# Editing a minibinder against a putative invasin/adhesin

The target is a putative invasin/adhesin protein from Gammaproteobacteria, possibly a single domain of it. Its binding site consists of beta strands and neighbouring loops.

Target sequence: MLARSGKVTVKVTGNSSTAHVASFIADPSTIAATNSDLSTLKATVEDGSGNLIEGLTVYFALKSGSTTLTSLTAVTDQNGIATTSVKGAITGSVTVSTVTSKQ

Starting binder, 94 residues: SRHLRELRDIRREFRRVMRDRGMSPEEFLRRNQRISNRKQRLKFEVERRRRGRSPRLTVQVERPGENMSLEEQIRDLARAMQEDLDELERLIRQ

The predicted pose of the binder on its target:
């Protein structure tokens, strides 16, 4: 991808038009329901050729259960990883999904 | 009851979000999360009888199916909220 800054600087990154979330994990996957303990959610974004994409906004949504997302969005870092977290005060299971802008 | 009145207010807010045909997907996600936070606070008050246990929260993650459009993802999220509000009403009324 060609540079978009005011200086002529080229940084090659993946092609955002074919972007998809290649992996999505929660670590730890079980936390105490203290409304303070966090599970970290990491989404890795790649283009259609497997190149990591930096600088792309990923959206997260609670699909089921009762929890608090600390941020609904995160921007991918140099490793193509967008990070947010969850906590909650109610026992049970929660499911968080990434939301794609495709189609 | 006070809980039923608060639930009715939450449902009214959700209906306004669902009726807004000009709302962007990003705005929908933000408003849906605000409604989810209200729902969570109400559910916490209704389920206070669970105090004294060592409660655990299991976090599952998923990605939408490769064929799901953004519109389909939004409809799925809205269906899930409707189901959560209906279940919360049953808990309040028991």
């Amino acid at each position: 991808m060609l540079a978009r800054s005011g200086k002529v600087t080229v940084k090659v990154t993946g092609n955002s038009s074919t972007a998809h979330v290649a992996s999505f994990i929660a670590d730890p996957s079980t936390i105490a329901a203290t409304n303070s303990d966090l599970s970290t959610l990491k989404a890795t974004v790649e283009d259609g050729s497997g190149n990591l994409i930096e600088g792309l906004t990923v959206y997260f949504a609670l699909k089921s259960g009762s929890t608090t997302l600390t941020s609904l969005t995160a921007v991918t870092d140099q490793n193509g990883i967008a990070t947010t977290s969850v906590k909650g005060a109610i026992t049970g299971s929660v499911t968080v999904s990434t939301v794609t802008s495709k189609q | 009851s006070r809980h039923l009145r608060e639930l009715r207010d939450i449902r009214r807010e959700f209906r306004r979000v669902m009726r807004d045909r000009g709302m962007s997907p990003e705005e929908f996600l933000r408003r849906n999360q605000r409604i989810s936070n209200r729902k969570q606070r109400l559910k916490f008050e209704v389920e206070r009888r669970r105090r004294g246990r060592s409660p655990r929260l299991t976090v599952q993650v998923e990605r939408p199916g490769e064929n799901m459009s953004l519109e389909e993802q939004i409809r799925d999220l809205a269906r899930a909220m409707q189901e959560d509000l209906d279940e919360l009403e049953r808990l309040i009324r028991q």

The binder's strand, R56 to E62, pairs with the target's backbone along G92 to T98 and at S29 and I31. Binder helices 2 and 3 meet the surrounding surface. All structures and binding outcomes here come from prediction rather than experiment. Residues belong to the binder unless marked as the target's, and each design is compared with the best so far, called the working design.

1. Problem: What do P55Y, just before the strand, and Q73Y, in helix 3, do? Solution: Predicted affinity is far lower. P55 originally makes a backbone hydrogen bond with target A33, and Q73 bonds to the backbone of target T100. The variant cannot be placed reliably, so the cause is unclear. Neither edit stays.

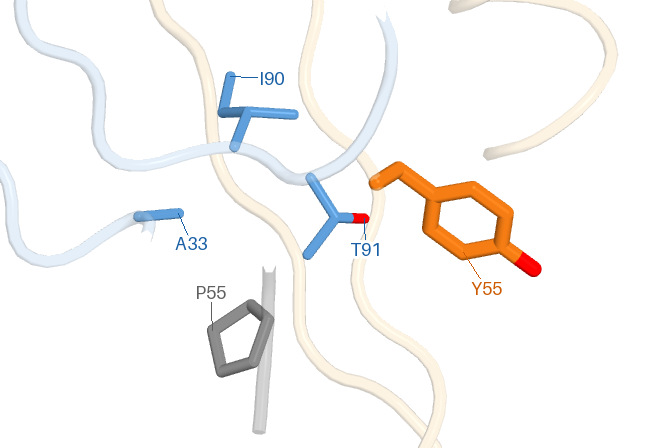
P55Y, overlaid on the earlier pose near target A33, I90 and T91, with the old side chain gray, the new orange and target residues blue. Only one of the repeated predictions is pictured each time, with dashes for its possible hydrogen bonds; the text counts only contacts that most of the models share.

2. Problem: How do F44K in helix 2 and the loop edit P64V fare? Solution: They lower predicted affinity and are dropped. K44 keeps phenylalanine's contact with target I90 but loses target A89, while V64 gains a backbone bond to target T98. Q40 also loses its bond to target T67. Neither edit can be blamed alone.

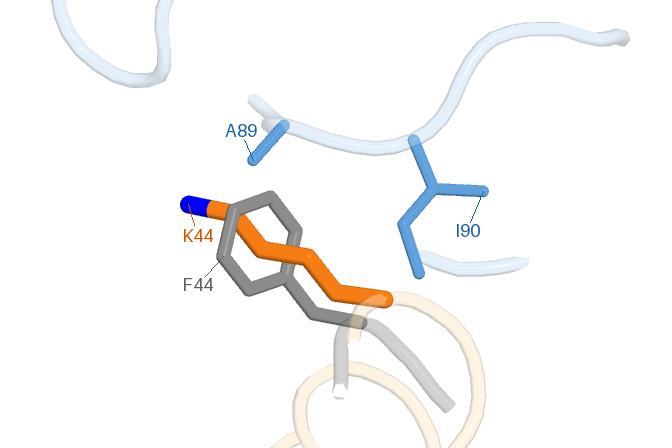
F44K beside target A89 and I90.

3. Problem: What follows from T58D in the strand and S69Q in a loop? Solution: Predicted affinity is about the same, so neither is kept. D58 preserves backbone pairing with target G92 and V94 and adds a hydrogen bond to target T30, while position 69 loses its packing against target Q103.

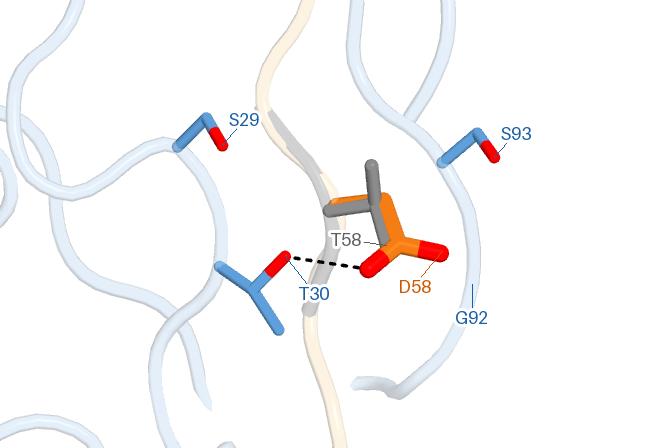
T58D among target S29, T30, G92 and S93.

4. Problem: What does the strand edit V61Y do? Solution: Predicted affinity barely moves, and valine stays. Tyrosine still touches target F24 but exchanges target I25 for target S97 and T98, hydrogen bonding to the latter. The trade appears even.

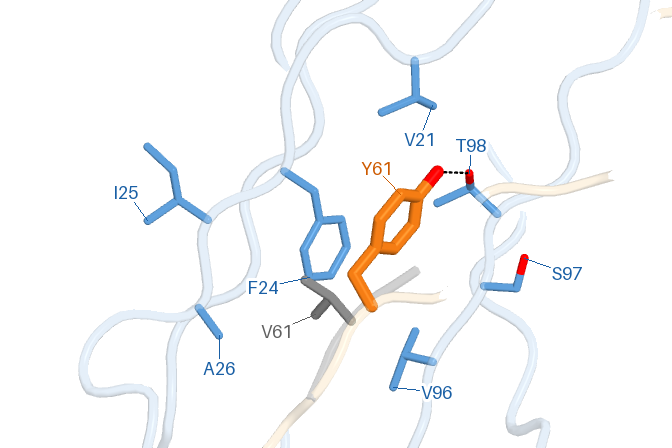
V61Y near target F24, I25, S97 and T98.

5. Problem: How does Q40R in helix 2 fare? Solution: Predicted affinity is higher, and this becomes the working design. Arginine retains glutamine's packing against target S66 and T67 and its bond to the latter's backbone, then adds a hydrogen bond to target T68. A longer hydrogen-bond donor plausibly suits this hydroxyl-rich loop. L57 also gains contact with target T67.

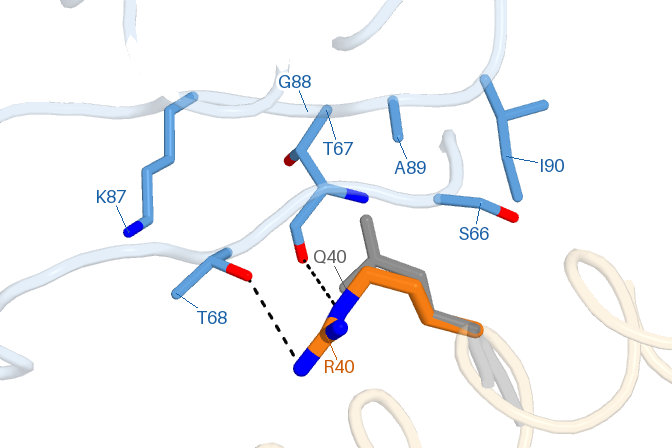
Q40R beside target S66, T67 and T68.

6. Problem: What comes of L70F in helix 3? Solution: Predicted affinity holds level. Leucine only grazes the target, whereas phenylalanine rests against target V99 and S101. The extra contact brings no evident benefit, and leucine remains.

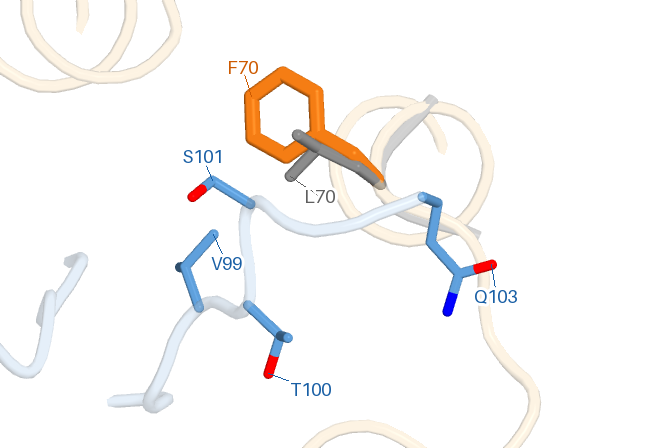
L70F near target V99, T100, S101 and Q103.

7. Problem: What do Q33R and F44Y in helix 2 do? Solution: They leave predicted affinity similar and are set aside. R33 keeps glutamine's contacts with target L69 and L72 and adds a bond to the backbone of target T70. Y44 covers target A89 and I90, as phenylalanine does.

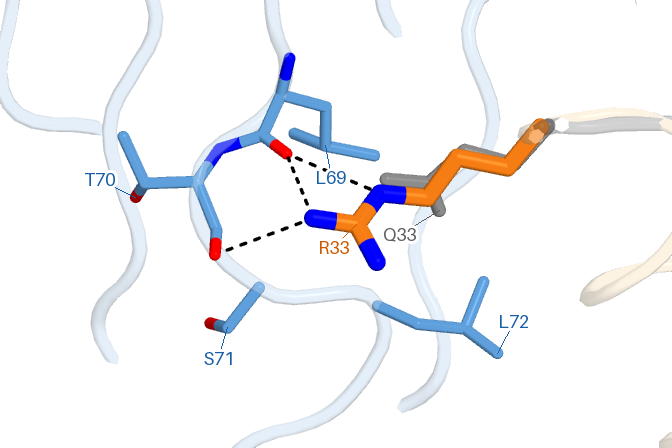
Q33R beside target L69, T70 and L72.

8. Problem: How do S36T and R40F in helix 2 fare? Solution: Predicted affinity is lower, so both are discarded. T36 turns a glancing contact into packing against target L62 and S64. F40 lies against target G65, S66 and I90, but its ring cannot replace arginine's hydrogen bonds to target T67 and T68. That loss may matter, although the edits are not separated.

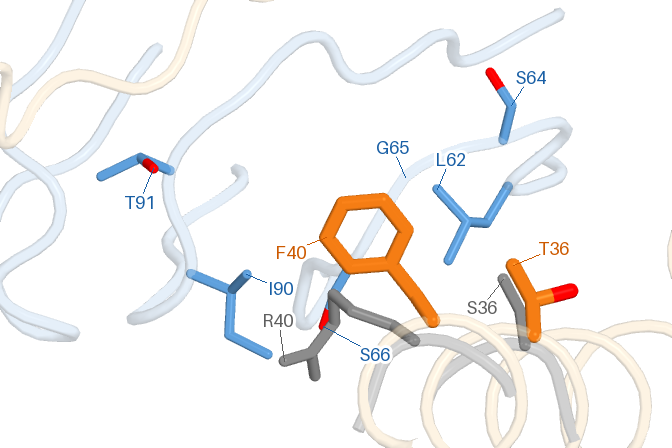
S36T and R40F near target L62, S64, G65, S66 and I90, with the old binder overlaid on the new pose.

9. Problem: What follows from R30Q and N37A in helix 2? Solution: There is little change in predicted affinity, and the working design stands. Glutamine touches target L72 as arginine does, and alanine gives up only a faint contact with target T67.

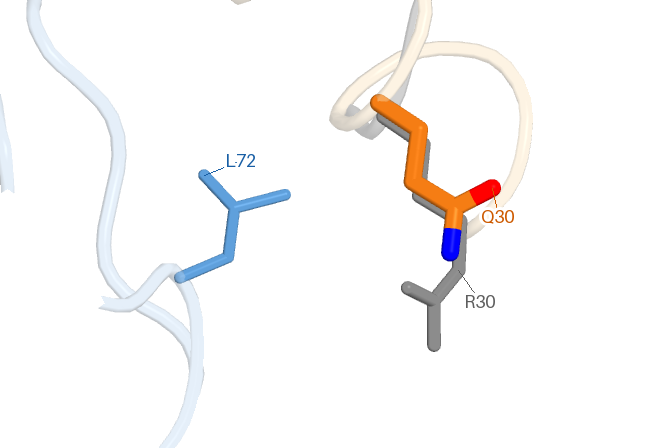
R30Q beside target L72.

10. Problem: What do E26D in helix 2 and A80E in helix 3 do? Solution: Predicted affinity is much lower, and both are dropped. Beforehand, E26 rests on target Y59 and A80 on target K63. Aspartate may fall short, or glutamate may crowd the interface, but no dependable pose is available to settle this.

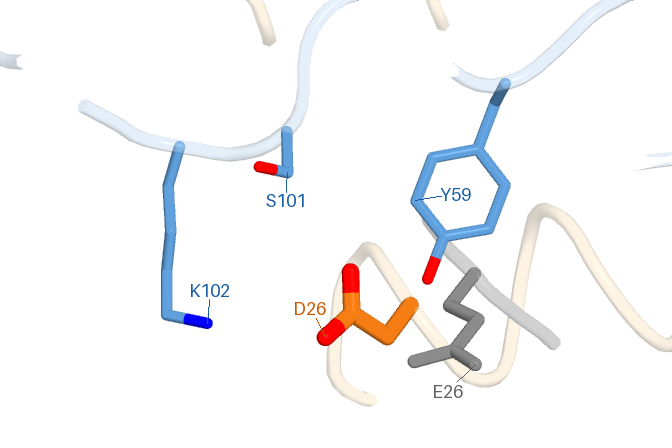
E26D near target Y59, S101 and K102.

11. Problem: How do S36N in helix 2 and the loop edit S54G fare? Solution: The pair gives higher predicted affinity and joins the working design. N36 packs against target L62, which serine only brushes. G54 gives up contact with target T91, and P55 loses its backbone bond to target A33. Fuller packing or a more flexible loop could explain the gain.

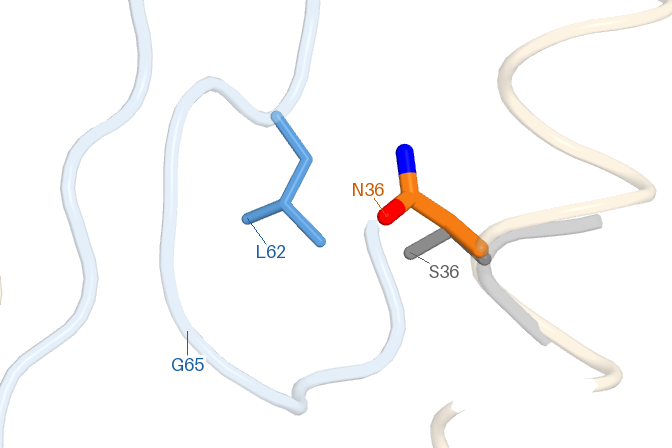
S36N beside target L62 and G65.

12. Problem: What comes of R30K in helix 2 and L57D in the strand? Solution: Predicted affinity is far lower, so neither stays. No reliable complex emerges. In the working design, R30 touches target L72, while L57 nestles among target I31, T67, G88, S93 and V94. Since position 30 tolerates glutamine, placing a charge in leucine's partly hydrophobic pocket is the likelier cause.

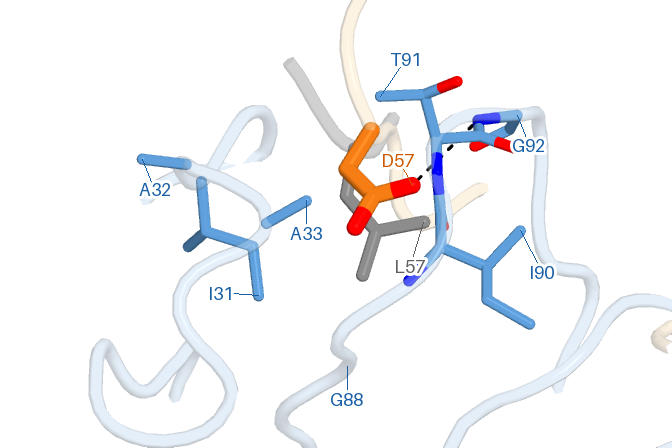
L57D near target I31, A33, G88 and I90.

13. Problem: What do the loop edit R51H and D84T in helix 3 do? Solution: Predicted affinity is essentially unchanged, and neither is adopted. Position 51 skims target A89 either way. T84 trades aspartate's bond to the backbone of target G65 for packing against target S64.

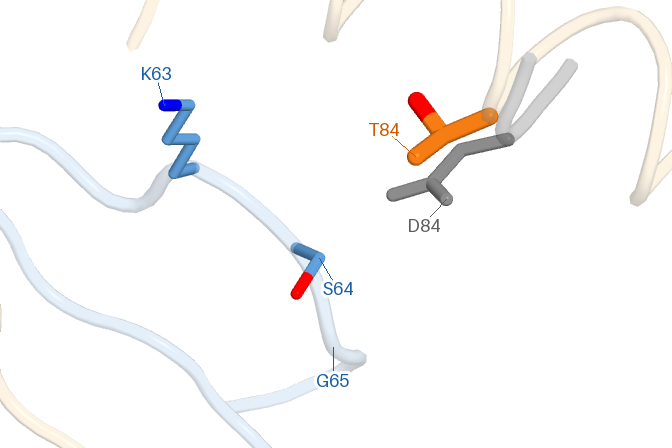
D84T beside target K63, S64 and G65.

14. Problem: How does R40F fare with the strand edit R56S? Solution: This design has lower predicted affinity and is set aside. F40 again forfeits the bonds to target T67 and T68. S56 keeps backbone pairing with target G92 but loses packing against target T30. The repeated decline points toward R40F without isolating it.

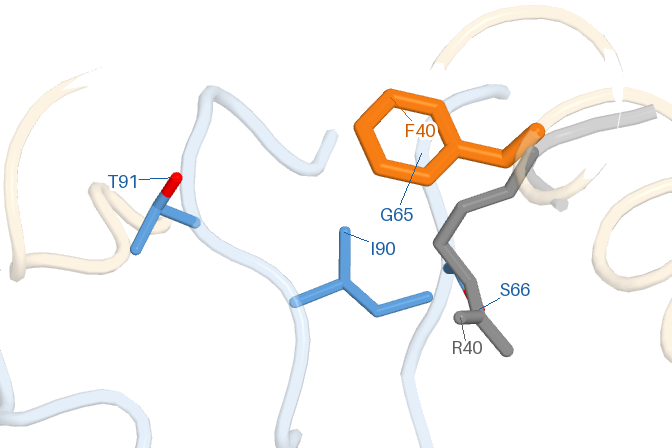
R40F near target G65, S66 and I90, with the old binder overlaid on the new pose.

15. Problem: What follows from K43R and F44Y in helix 2? Solution: Predicted affinity stays about level, leaving the working design in place. These conservative edits preserve packing against target I90, and R43 adds a hydrogen bond to target S66 without apparent benefit.

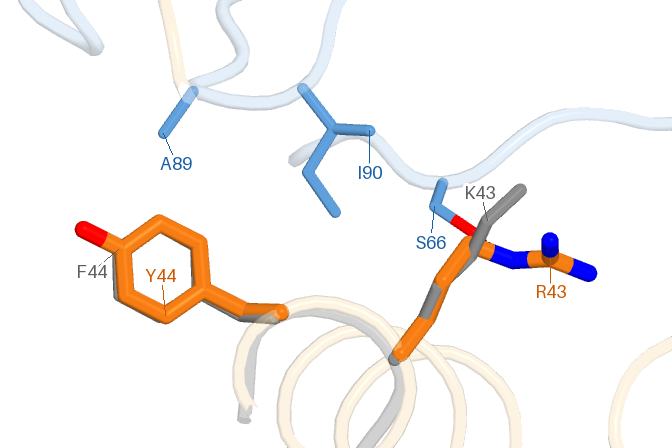
K43R and F44Y beside target S66, A89 and I90.

16. Problem: What do F44E in helix 2 and the loop edit P55M do? Solution: Predicted affinity is higher, and both enter the working design. E44 keeps target I90 but loses target A89. M55 retains proline's contact with target T91 and restores the backbone bond to target A33, while R56 gains one to target T91. Removing proline's constraint may help the loop settle, though neither edit is tested alone.

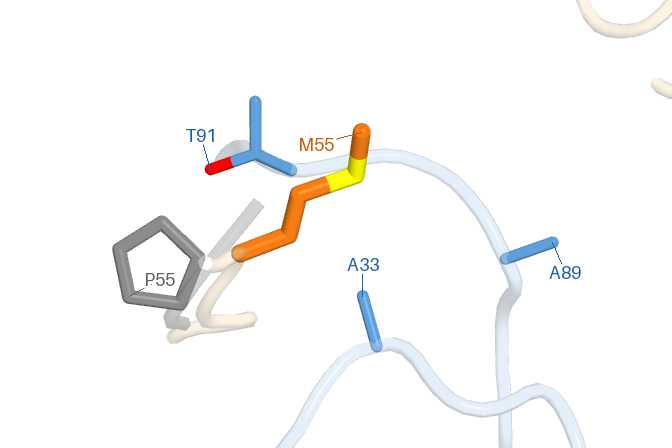
P55M near target A33, A89 and T91.

17. Problem: How does M55R in that loop fare? Solution: Predicted affinity is much the same, and methionine stays. Arginine keeps the backbone bond to target A33 and the packing against target T91, although R56 loses its bond to that threonine. Methionine itself therefore seems inessential.

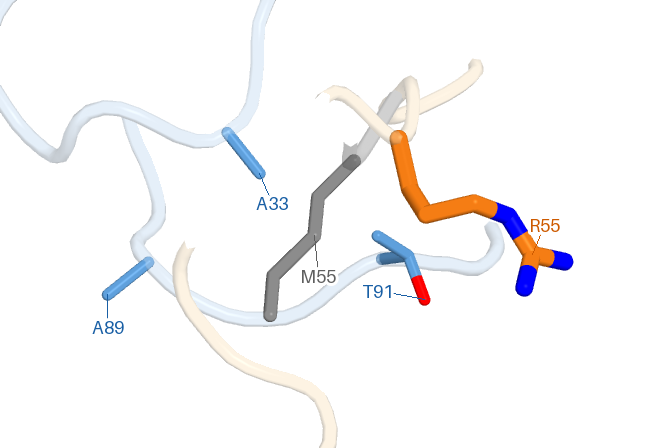
M55R near target A33, A89 and T91.

18. Problem: What comes of R40E in helix 2 and R63W just after the strand? Solution: Predicted affinity is far lower, and both are rejected. E40 bonds to target S66 but loses target T67 and T68. W63 preserves packing against target V21, S23 and F24 but loses the bond to the backbone of target A22. Losing either arginine's hydrogen-bond donors could contribute.

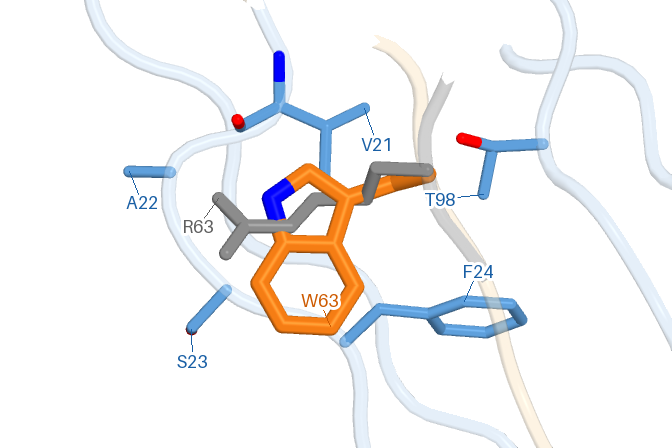
R63W beside target V21, A22, S23 and F24.

The best overall is design 16, which carries S36N, Q40R, F44E, S54G and P55M. Its predicted affinity is far higher than the starting binder's, and its interface is modelled with confidence.

Final sequence: SRHLRELRDIRREFRRVMRDRGMSPEEFLRRNQRINNRKRRLKEEVERRRRGRGMRLTVQVERPGENMSLEEQIRDLARAMQEDLDELERLIRQ

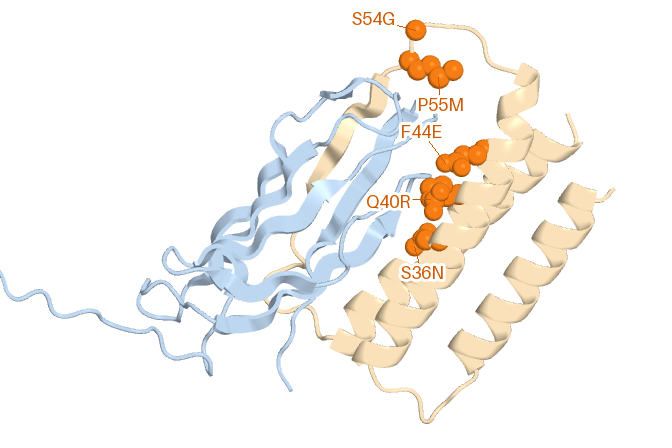
The final complex, with the target pale blue, the binder pale orange and side chains that differ from the start as orange spheres.

Against this target, the predictions favor a binder strand at positions 56 to 62 that pairs through its backbone. Hydrophobic L57 meets target I31, V59 meets target V86 and V94, and V61 meets target F24. Acidic E62 and D76 form salt bridges with target K63, while R63 donates hydrogen bonds to the target's backbone.

On helix 2, the clearest preference is arginine at 40, reaching the target's S66 to T68 loop. N36 with G54, and E44 with M55, are favored as pairs. Position 44 need not be aromatic, and position 55 also accepts arginine.

The predictions argue against aspartate at 57, phenylalanine at 40, and the pairs R40E with R63W, E26D with A80E, P55Y with Q73Y, and F44K with P64V, although every warning rests on combined edits. Added contacts alone, as at positions 33, 43 and 70, do not ensure higher predicted affinity.